# A nanobody against a Mycobacteroides acyl carrier protein

A methionine on one helix of the Mycobacteroides acyl carrier protein is the most distinctive residue of this binding site: the starting nanobody (VHH) surrounds it with three aromatic side chains and a valine. All structures here are computed rather than measured, and so is each outcome, which comes from comparing how the predicted interfaces score.

Target sequence: MNSGNGTVHGVHEIIRGLAPLRRDEIATTDRIIDDLGYDSVRAVELCVVLEMEFELRPITETEAIGMRTVGDVVGLVLERIASSSNDECLS

Starting nanobody: QVQLVESGGGLVQAGDSLRLSCAASGRTDTFLWLGWFRQAPGKERERVASINSVIGSIDYADSVKGRFTISRDNAKRTLYLQMNTLKPEDTAVYYCAAVSESTRAYWGQGTQVTVSS

Folding the sequences together gives this model.
Amino acid sequence: MNSGNGTVHGVHEIIRGLAPLRRDEIATTDRIIDDLGYDSVRAVELCVVLEMEFELRPITETEAIGMRTVGDVVGLVLERIASSSNDECLS
Amino acid sequence: QVQLVESGGGLVQAGDSLRLSCAASGRTDTFLWLGWFRQAPGKERERVASINSVIGSIDYADSVKGRFTISRDNAKRTLYLQMNTLKPEDTAVYYCAAVSESTRAYWGQGTQVTVSS
């Protein structure tokens, strides 16, 4: 399912489910490392699960480094989905 | 390391059923994600069905909803795809895939499914 609301919810649930410091709720401002306790191994797991779940092209190391907050992760996934579906033919 | 081996493919007629199996061998890992993909000649690989253990969800491509059912048997370390009411457009190589806690995606070698009209 690729609706924007369903995608955001799915990304949130995957982040929460993999987080070493589990919370009942997470916020878009929560930091992946500092607030949710991710280390480098868990961050790679997050990327691979997102890639498989949402059929994304591989997330690069540079992109992964830029995923500092929950909101950054959501934004990356939504941007990749939107890019693949509509604006590729403008150039 | 983990190896995935598919079986159960073959040539069938439209309307028939097939059950694919994917056996995991090697070191025992917890799988975060399990799924089936397919690739028809000249087409991109597409996800058919998945079990996301991180969030406890099962998902299907629209083209197979109501006809295909994914399931797993943890004791046998086996993933299944029950394919009912097969159509010629289901013809493809079917691959199983898994993501383990070791942060690696594993892929099977693929099994051919051919549906004749």

Numbering is sequential along each chain and follows no antibody scheme. The methionine, target Met52, meets binder Trp33, Phe37, Val99 and Trp107. The rest of the target site mixes nonpolar residues, such as Ile14, Leu18, Val48 and Val49, with the acidic Glu13, Glu45, Glu53 and Glu55. Every mutation below is in the binder, and each step starts from the running best.

## 1. Trp33 to Phe and Thr103 to Ser

Trp33, in CDR1, lies against target Met52 and hydrogen-bonds to Glu53, while Thr103, in CDR3, rests on target Val41, Val44 and Glu45. Shrinking both is expected to hurt greatly, and the variant has no reliable placement on the target. Phenylalanine lacks the indole hydrogen-bond donor and serine lacks a methyl group, so either loss could matter. Neither mutation is kept.

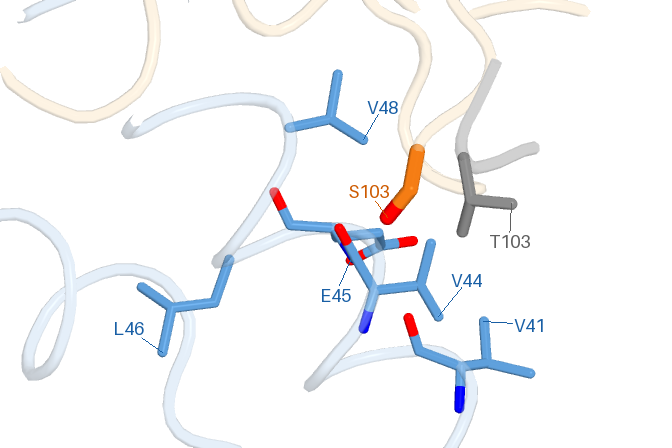
Thr103 to Ser is overlaid on the earlier pose, with the old side chain gray, the new one orange and target residues including Val41, Val44 and Glu45 blue. The close-ups each come from a single predicted structure, whose polar contacts are dashed; a bond that most other predictions lack is treated as absent in the text.

## 2. Asp59 to Thr

Asp59, in CDR2, holds its negative charge close to that of target Glu53. With threonine, computed binding goes up, and this variant becomes the running best. The new side chain only grazes Glu53, so the gain probably comes from relieving repulsion between two carboxylates.

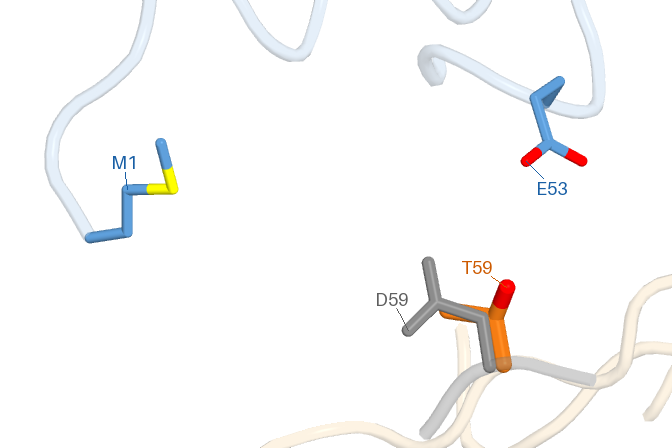
Asp59 to Thr is shown with target Met1 and Glu53.

## 3. Val54 to Met

Val54, in CDR2, sits against target Ile14, Gly17 and Leu18. The methionine variant scores far below the running best and is dropped. No dependable pose emerges. A glycine in a helix can leave a shallow hollow between larger neighbours, which may suit a compact, branched side chain better than a long, flexible one.

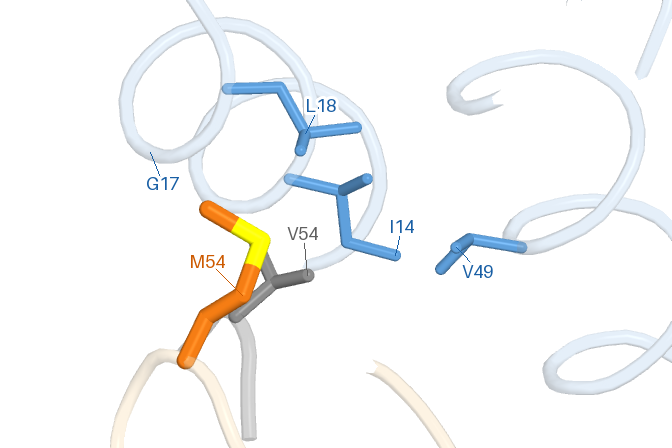
Val54 to Met is overlaid on the earlier pose beside target Ile14, Gly17, Leu18 and Val49.

## 4. Ile55 to Leu

The next CDR2 residue, Ile55, contacts target Glu13 and Ile14. Leucine is expected to make a much weaker binder, so isoleucine stays. The variant's pose is uncertain, but the two residues are isomers, which suggests that the position of the branch matters to the fit or to the loop's shape.

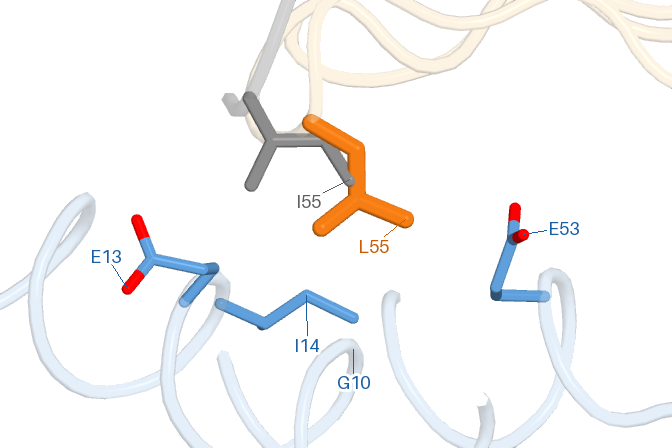
Ile55 to Leu is shown with target Gly10, Glu13, Ile14 and Glu53.

## 5. Asn52 to Tyr

Binder Asn52, in CDR2, supplies another hydrogen bond to target Glu53. Computed binding falls sharply with tyrosine, and the mutation is discarded. The complex can no longer be modelled with confidence. Although tyrosine can also donate a hydrogen bond, its ring probably carries the donor too far out and crowds the interface.

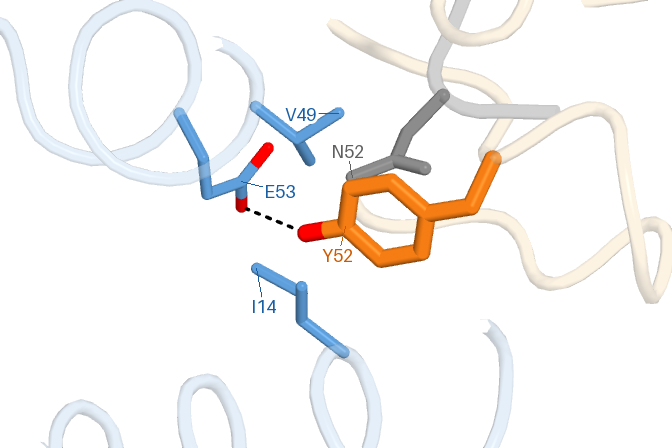
Asn52 to Tyr appears beside target Ile14, Val49 and Glu53.

## 6. Val99 to Tyr

In the running best, Val99 of CDR3 leans on target Val48. Tyrosine here is expected to hurt badly, and valine is retained. There is no trustworthy pose to inspect, but a large ring may not fit where a small aliphatic group already reaches the helix.

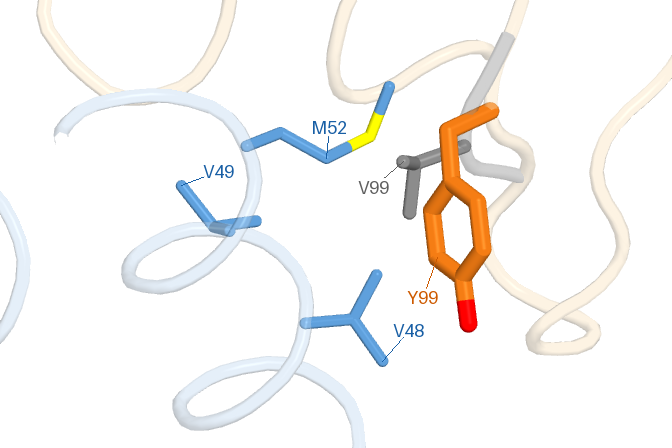
Val99 to Tyr is shown with target Val48, Val49 and Met52.

## 7. Thr59 to Pro

Thr59, introduced in step 2, makes only marginal contact with target Glu53. Proline scores far below it and is not kept. The binding mode becomes unclear. Both residues are neutral, so the likelier cause is proline's constrained backbone and missing amide hydrogen, which could distort the strand leaving CDR2.

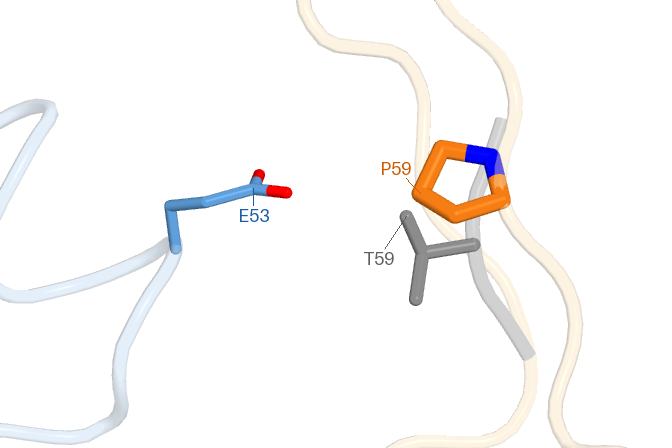
Thr59 to Pro appears beside target Glu53.

## 8. Trp33 to Phe and Ile55 to Leu

Trp33 engages target Met52 and Glu53, and Ile55 covers target Glu13 and Ile14. Mutating both sends computed binding far down, and the running best is unchanged. The variant lacks a convincing pose. Leu55 alone causes a large loss in step 4, so this result says little about Phe33 itself.

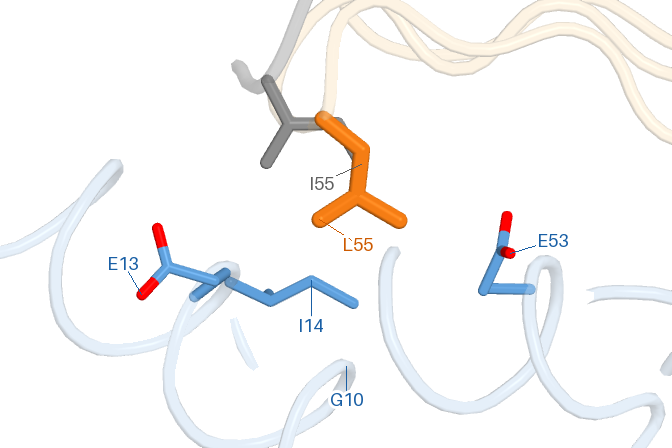
Ile55 to Leu, one of the pair, is drawn with target Gly10, Glu13, Ile14 and Glu53.

## 9. Ser53 to Leu

Binder Ser53 lies between two contacting CDR2 residues but has no consistent contact with the target. Leucine is expected to help, and it joins Thr59 in the running best. It makes no consistent contact either, so the contacts do not explain the gain. An effect on loop conformation is possible.

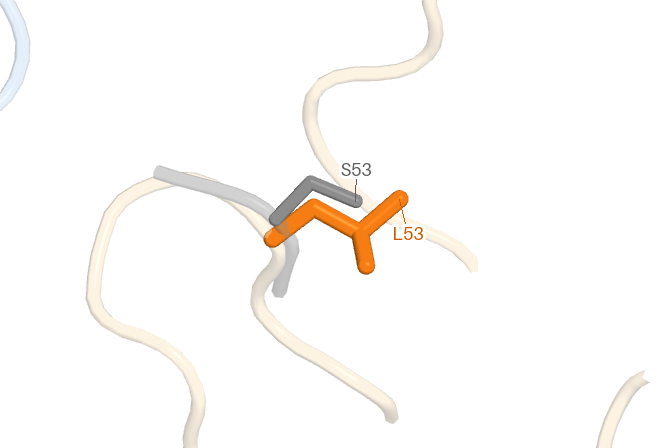
Ser53 to Leu is shown with no target residue near enough to draw.

## 10. Ser50 to Gly and Val54 to His

In CDR2, Ser50 brushes target Glu53, while Val54 meets target Ile14, Gly17 and Leu18. The double mutant is expected to be a far weaker binder and is set aside. It cannot be placed reliably. A polar imidazole may suit the nonpolar patch poorly, and glycine may loosen the base of the loop, but this step cannot separate the two.

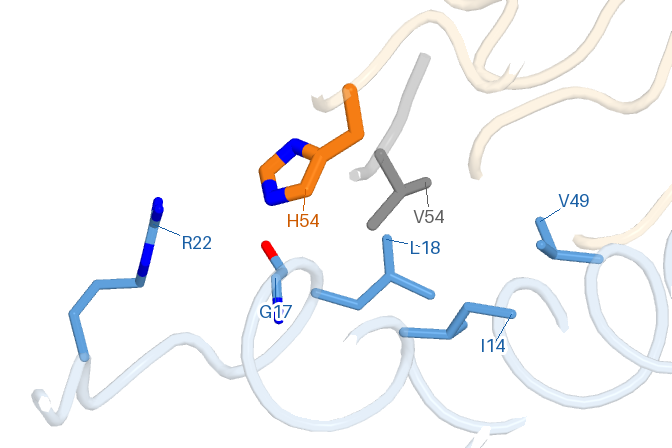
Val54 to His is overlaid on the earlier pose near target Ile14, Gly17, Leu18, Arg22 and Val49.

## 11. Leu32 to Ile

Leu32, in CDR1, spans target Leu18, Glu45 and Val49. Isoleucine scores far below the running best, so leucine remains. Of the three contacts, only the one with Val49 survives. Moving the branch nearer the backbone probably takes away the bulk at the tip that lets leucine bridge two helices.

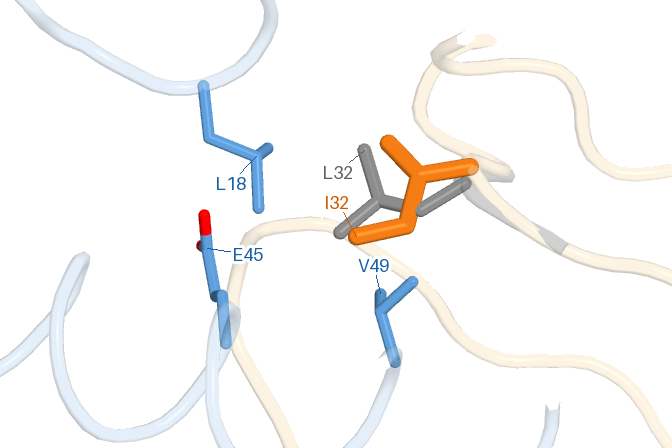
Leu32 to Ile is shown with target Leu18, Glu45 and Val49.

## 12. Ser50 to Ala

Ser50, in light contact with target Glu53, now changes alone. Computed binding drops steeply, and serine is kept. The variant has no well-defined pose. So slight a contact hardly explains the loss, although the hydroxyl might help organize the binder's polar groups around that glutamate.

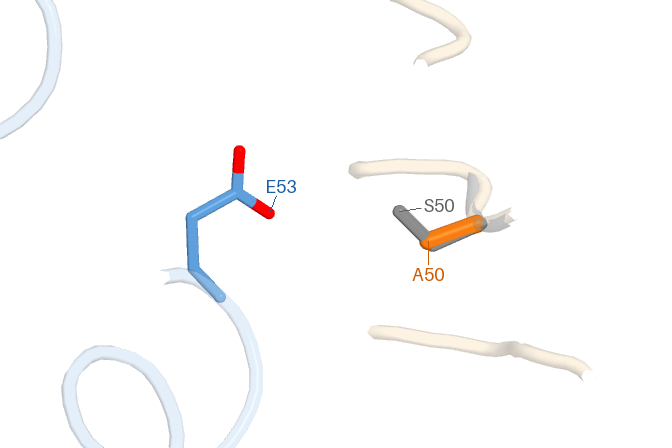
Ser50 to Ala is overlaid on the earlier pose beside target Glu53.

## 13. Leu32 to Ile and Glu101 to Thr

Leu32 contacts target Leu18, Glu45 and Val49, and Glu101, in CDR3, skims target Arg42 and Glu45. Together the mutations are expected to hurt, and neither is carried forward. Ile32 reaches Glu45 and Val49 but again misses Leu18, while Thr101 just grazes target Val41 and Glu45. The loss is smaller than with Ile32 alone, so Thr101 may partly compensate, perhaps by removing a negative charge near Glu45.

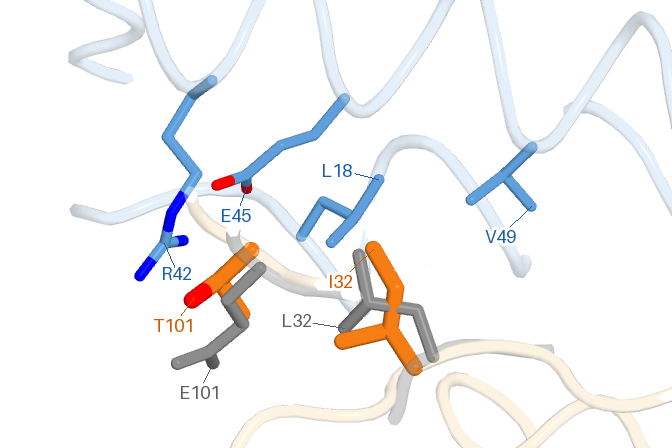
Leu32 to Ile and Glu101 to Thr appear with target Leu18, Arg42, Glu45 and Val49.

## 14. Glu101 to Met and Ala105 to Glu

Both CDR3 residues make faint contacts, Glu101 with target Arg42 and Glu45, and Ala105 with target Val48. The variant scores below the running best and is dropped. Met101 keeps the same faint contacts, whereas Glu105 lands near target Glu51. Repulsion there is a plausible cause, though it is not isolated. A new hydrogen bond from binder Arg47 to the backbone of target Met52 does not make up the loss.

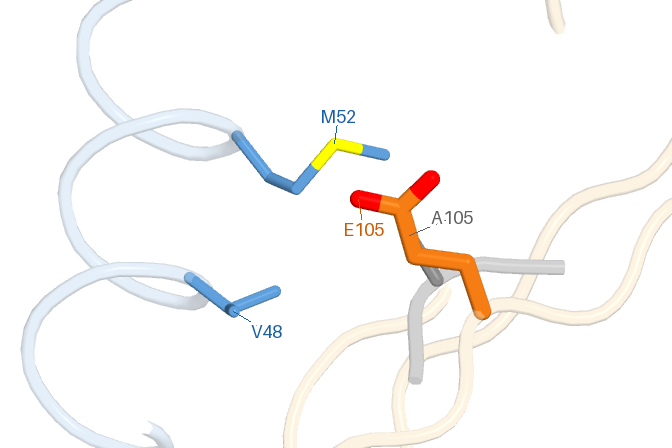
Ala105 to Glu is shown with target Val48 and Met52.

## 15. Val54 to Ile and Ser100 to Gly

Val54 still rests on target Ile14, Gly17 and Leu18, while Ser100, in CDR3, has no lasting target contact. This variant is expected to be a stronger binder and becomes the running best. Ile54 keeps all three contacts and adds target Val49, and Gly100 gains none. Extending valine by one carbon while preserving its β-branch may fill the patch better, although the glycine could contribute through the shape of CDR3.

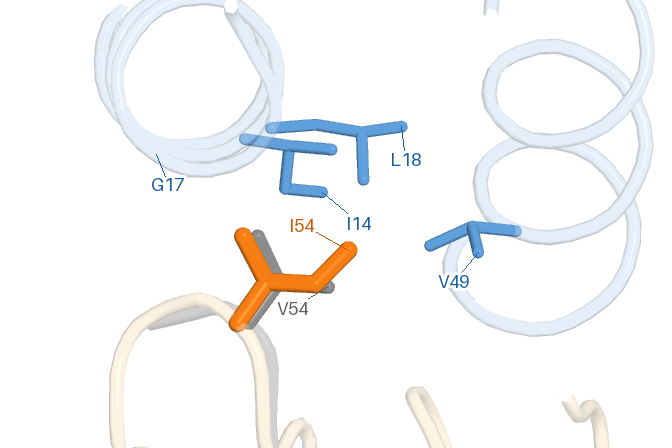
Val54 to Ile is drawn with target Ile14, Gly17, Leu18 and Val49.

## 16. Ile54 to Met

Ile54 now touches target Ile14, Gly17, Leu18 and Val49. With methionine, computed binding goes far down, so isoleucine stays. As in step 3, no reliable pose is found. The two side chains are similar in volume, which points to branching and rigidity as the likely difference.

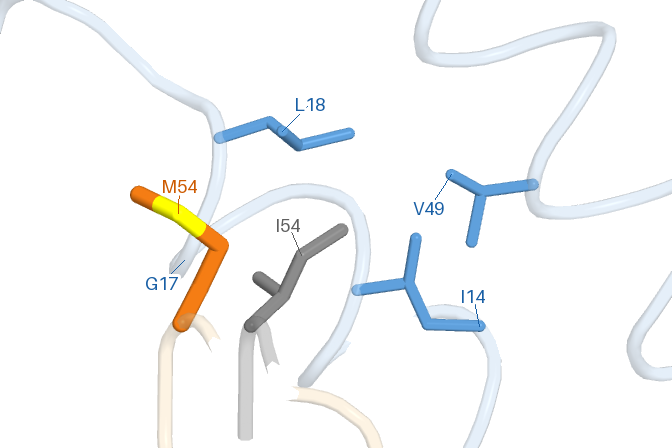
Ile54 to Met is shown with target Ile14, Gly17, Leu18 and Val49.

## The resulting design and what the target favors

The overall best is the design from step 15, which carries Ser53 to Leu, Val54 to Ile, Asp59 to Thr and Ser100 to Gly. It scores far above the starting nanobody, and its interface is predicted with confidence.

Final nanobody: QVQLVESGGGLVQAGDSLRLSCAASGRTDTFLWLGWFRQAPGKERERVASINLIIGSITYADSVKGRFTISRDNAKRTLYLQMNTLKPEDTAVYYCAAVGESTRAYWGQGTQVTVSS

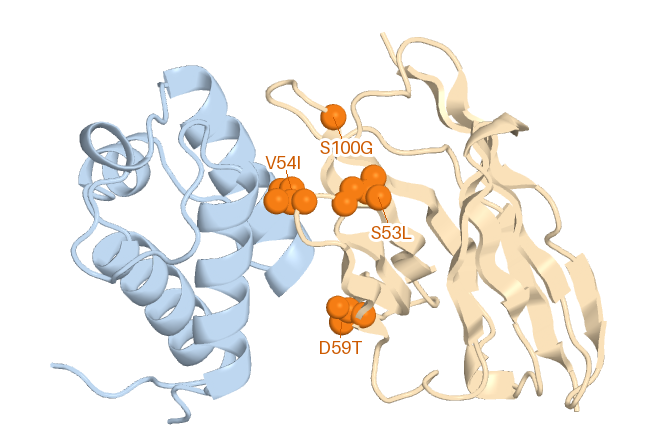
The final complex shows the target in pale blue and the binder in pale orange, with side chains that differ from the start as orange spheres.

The predictions favor closely fitted aliphatic side chains on the target helices. In the binder, these are leucine at position 32, a β-branched valine or isoleucine at 54, isoleucine at 55 and a small valine at 99. Shape appears to count as much as hydrophobicity, since even exchanging leucine and isoleucine at 32 or 55 is expected to hurt greatly. In the final model, target Met52 is covered by binder Trp33, Phe37, Ala105 and Trp107.

Toward the target's acidic residues, the predictions favor hydrogen-bond donors and neutral or positive neighbours. Binder Trp33 and Asn52 bond to target Glu53, with Ser50 and an uncharged Thr59 preferred nearby, and framework Arg47 lies against target Glu55. They disfavor methionine at binder position 54, tyrosine at 52 or 99, alanine at 50 and proline at 59. They also disfavor a carboxylate facing a target glutamate, as seen at binder position 59 and possibly at 105.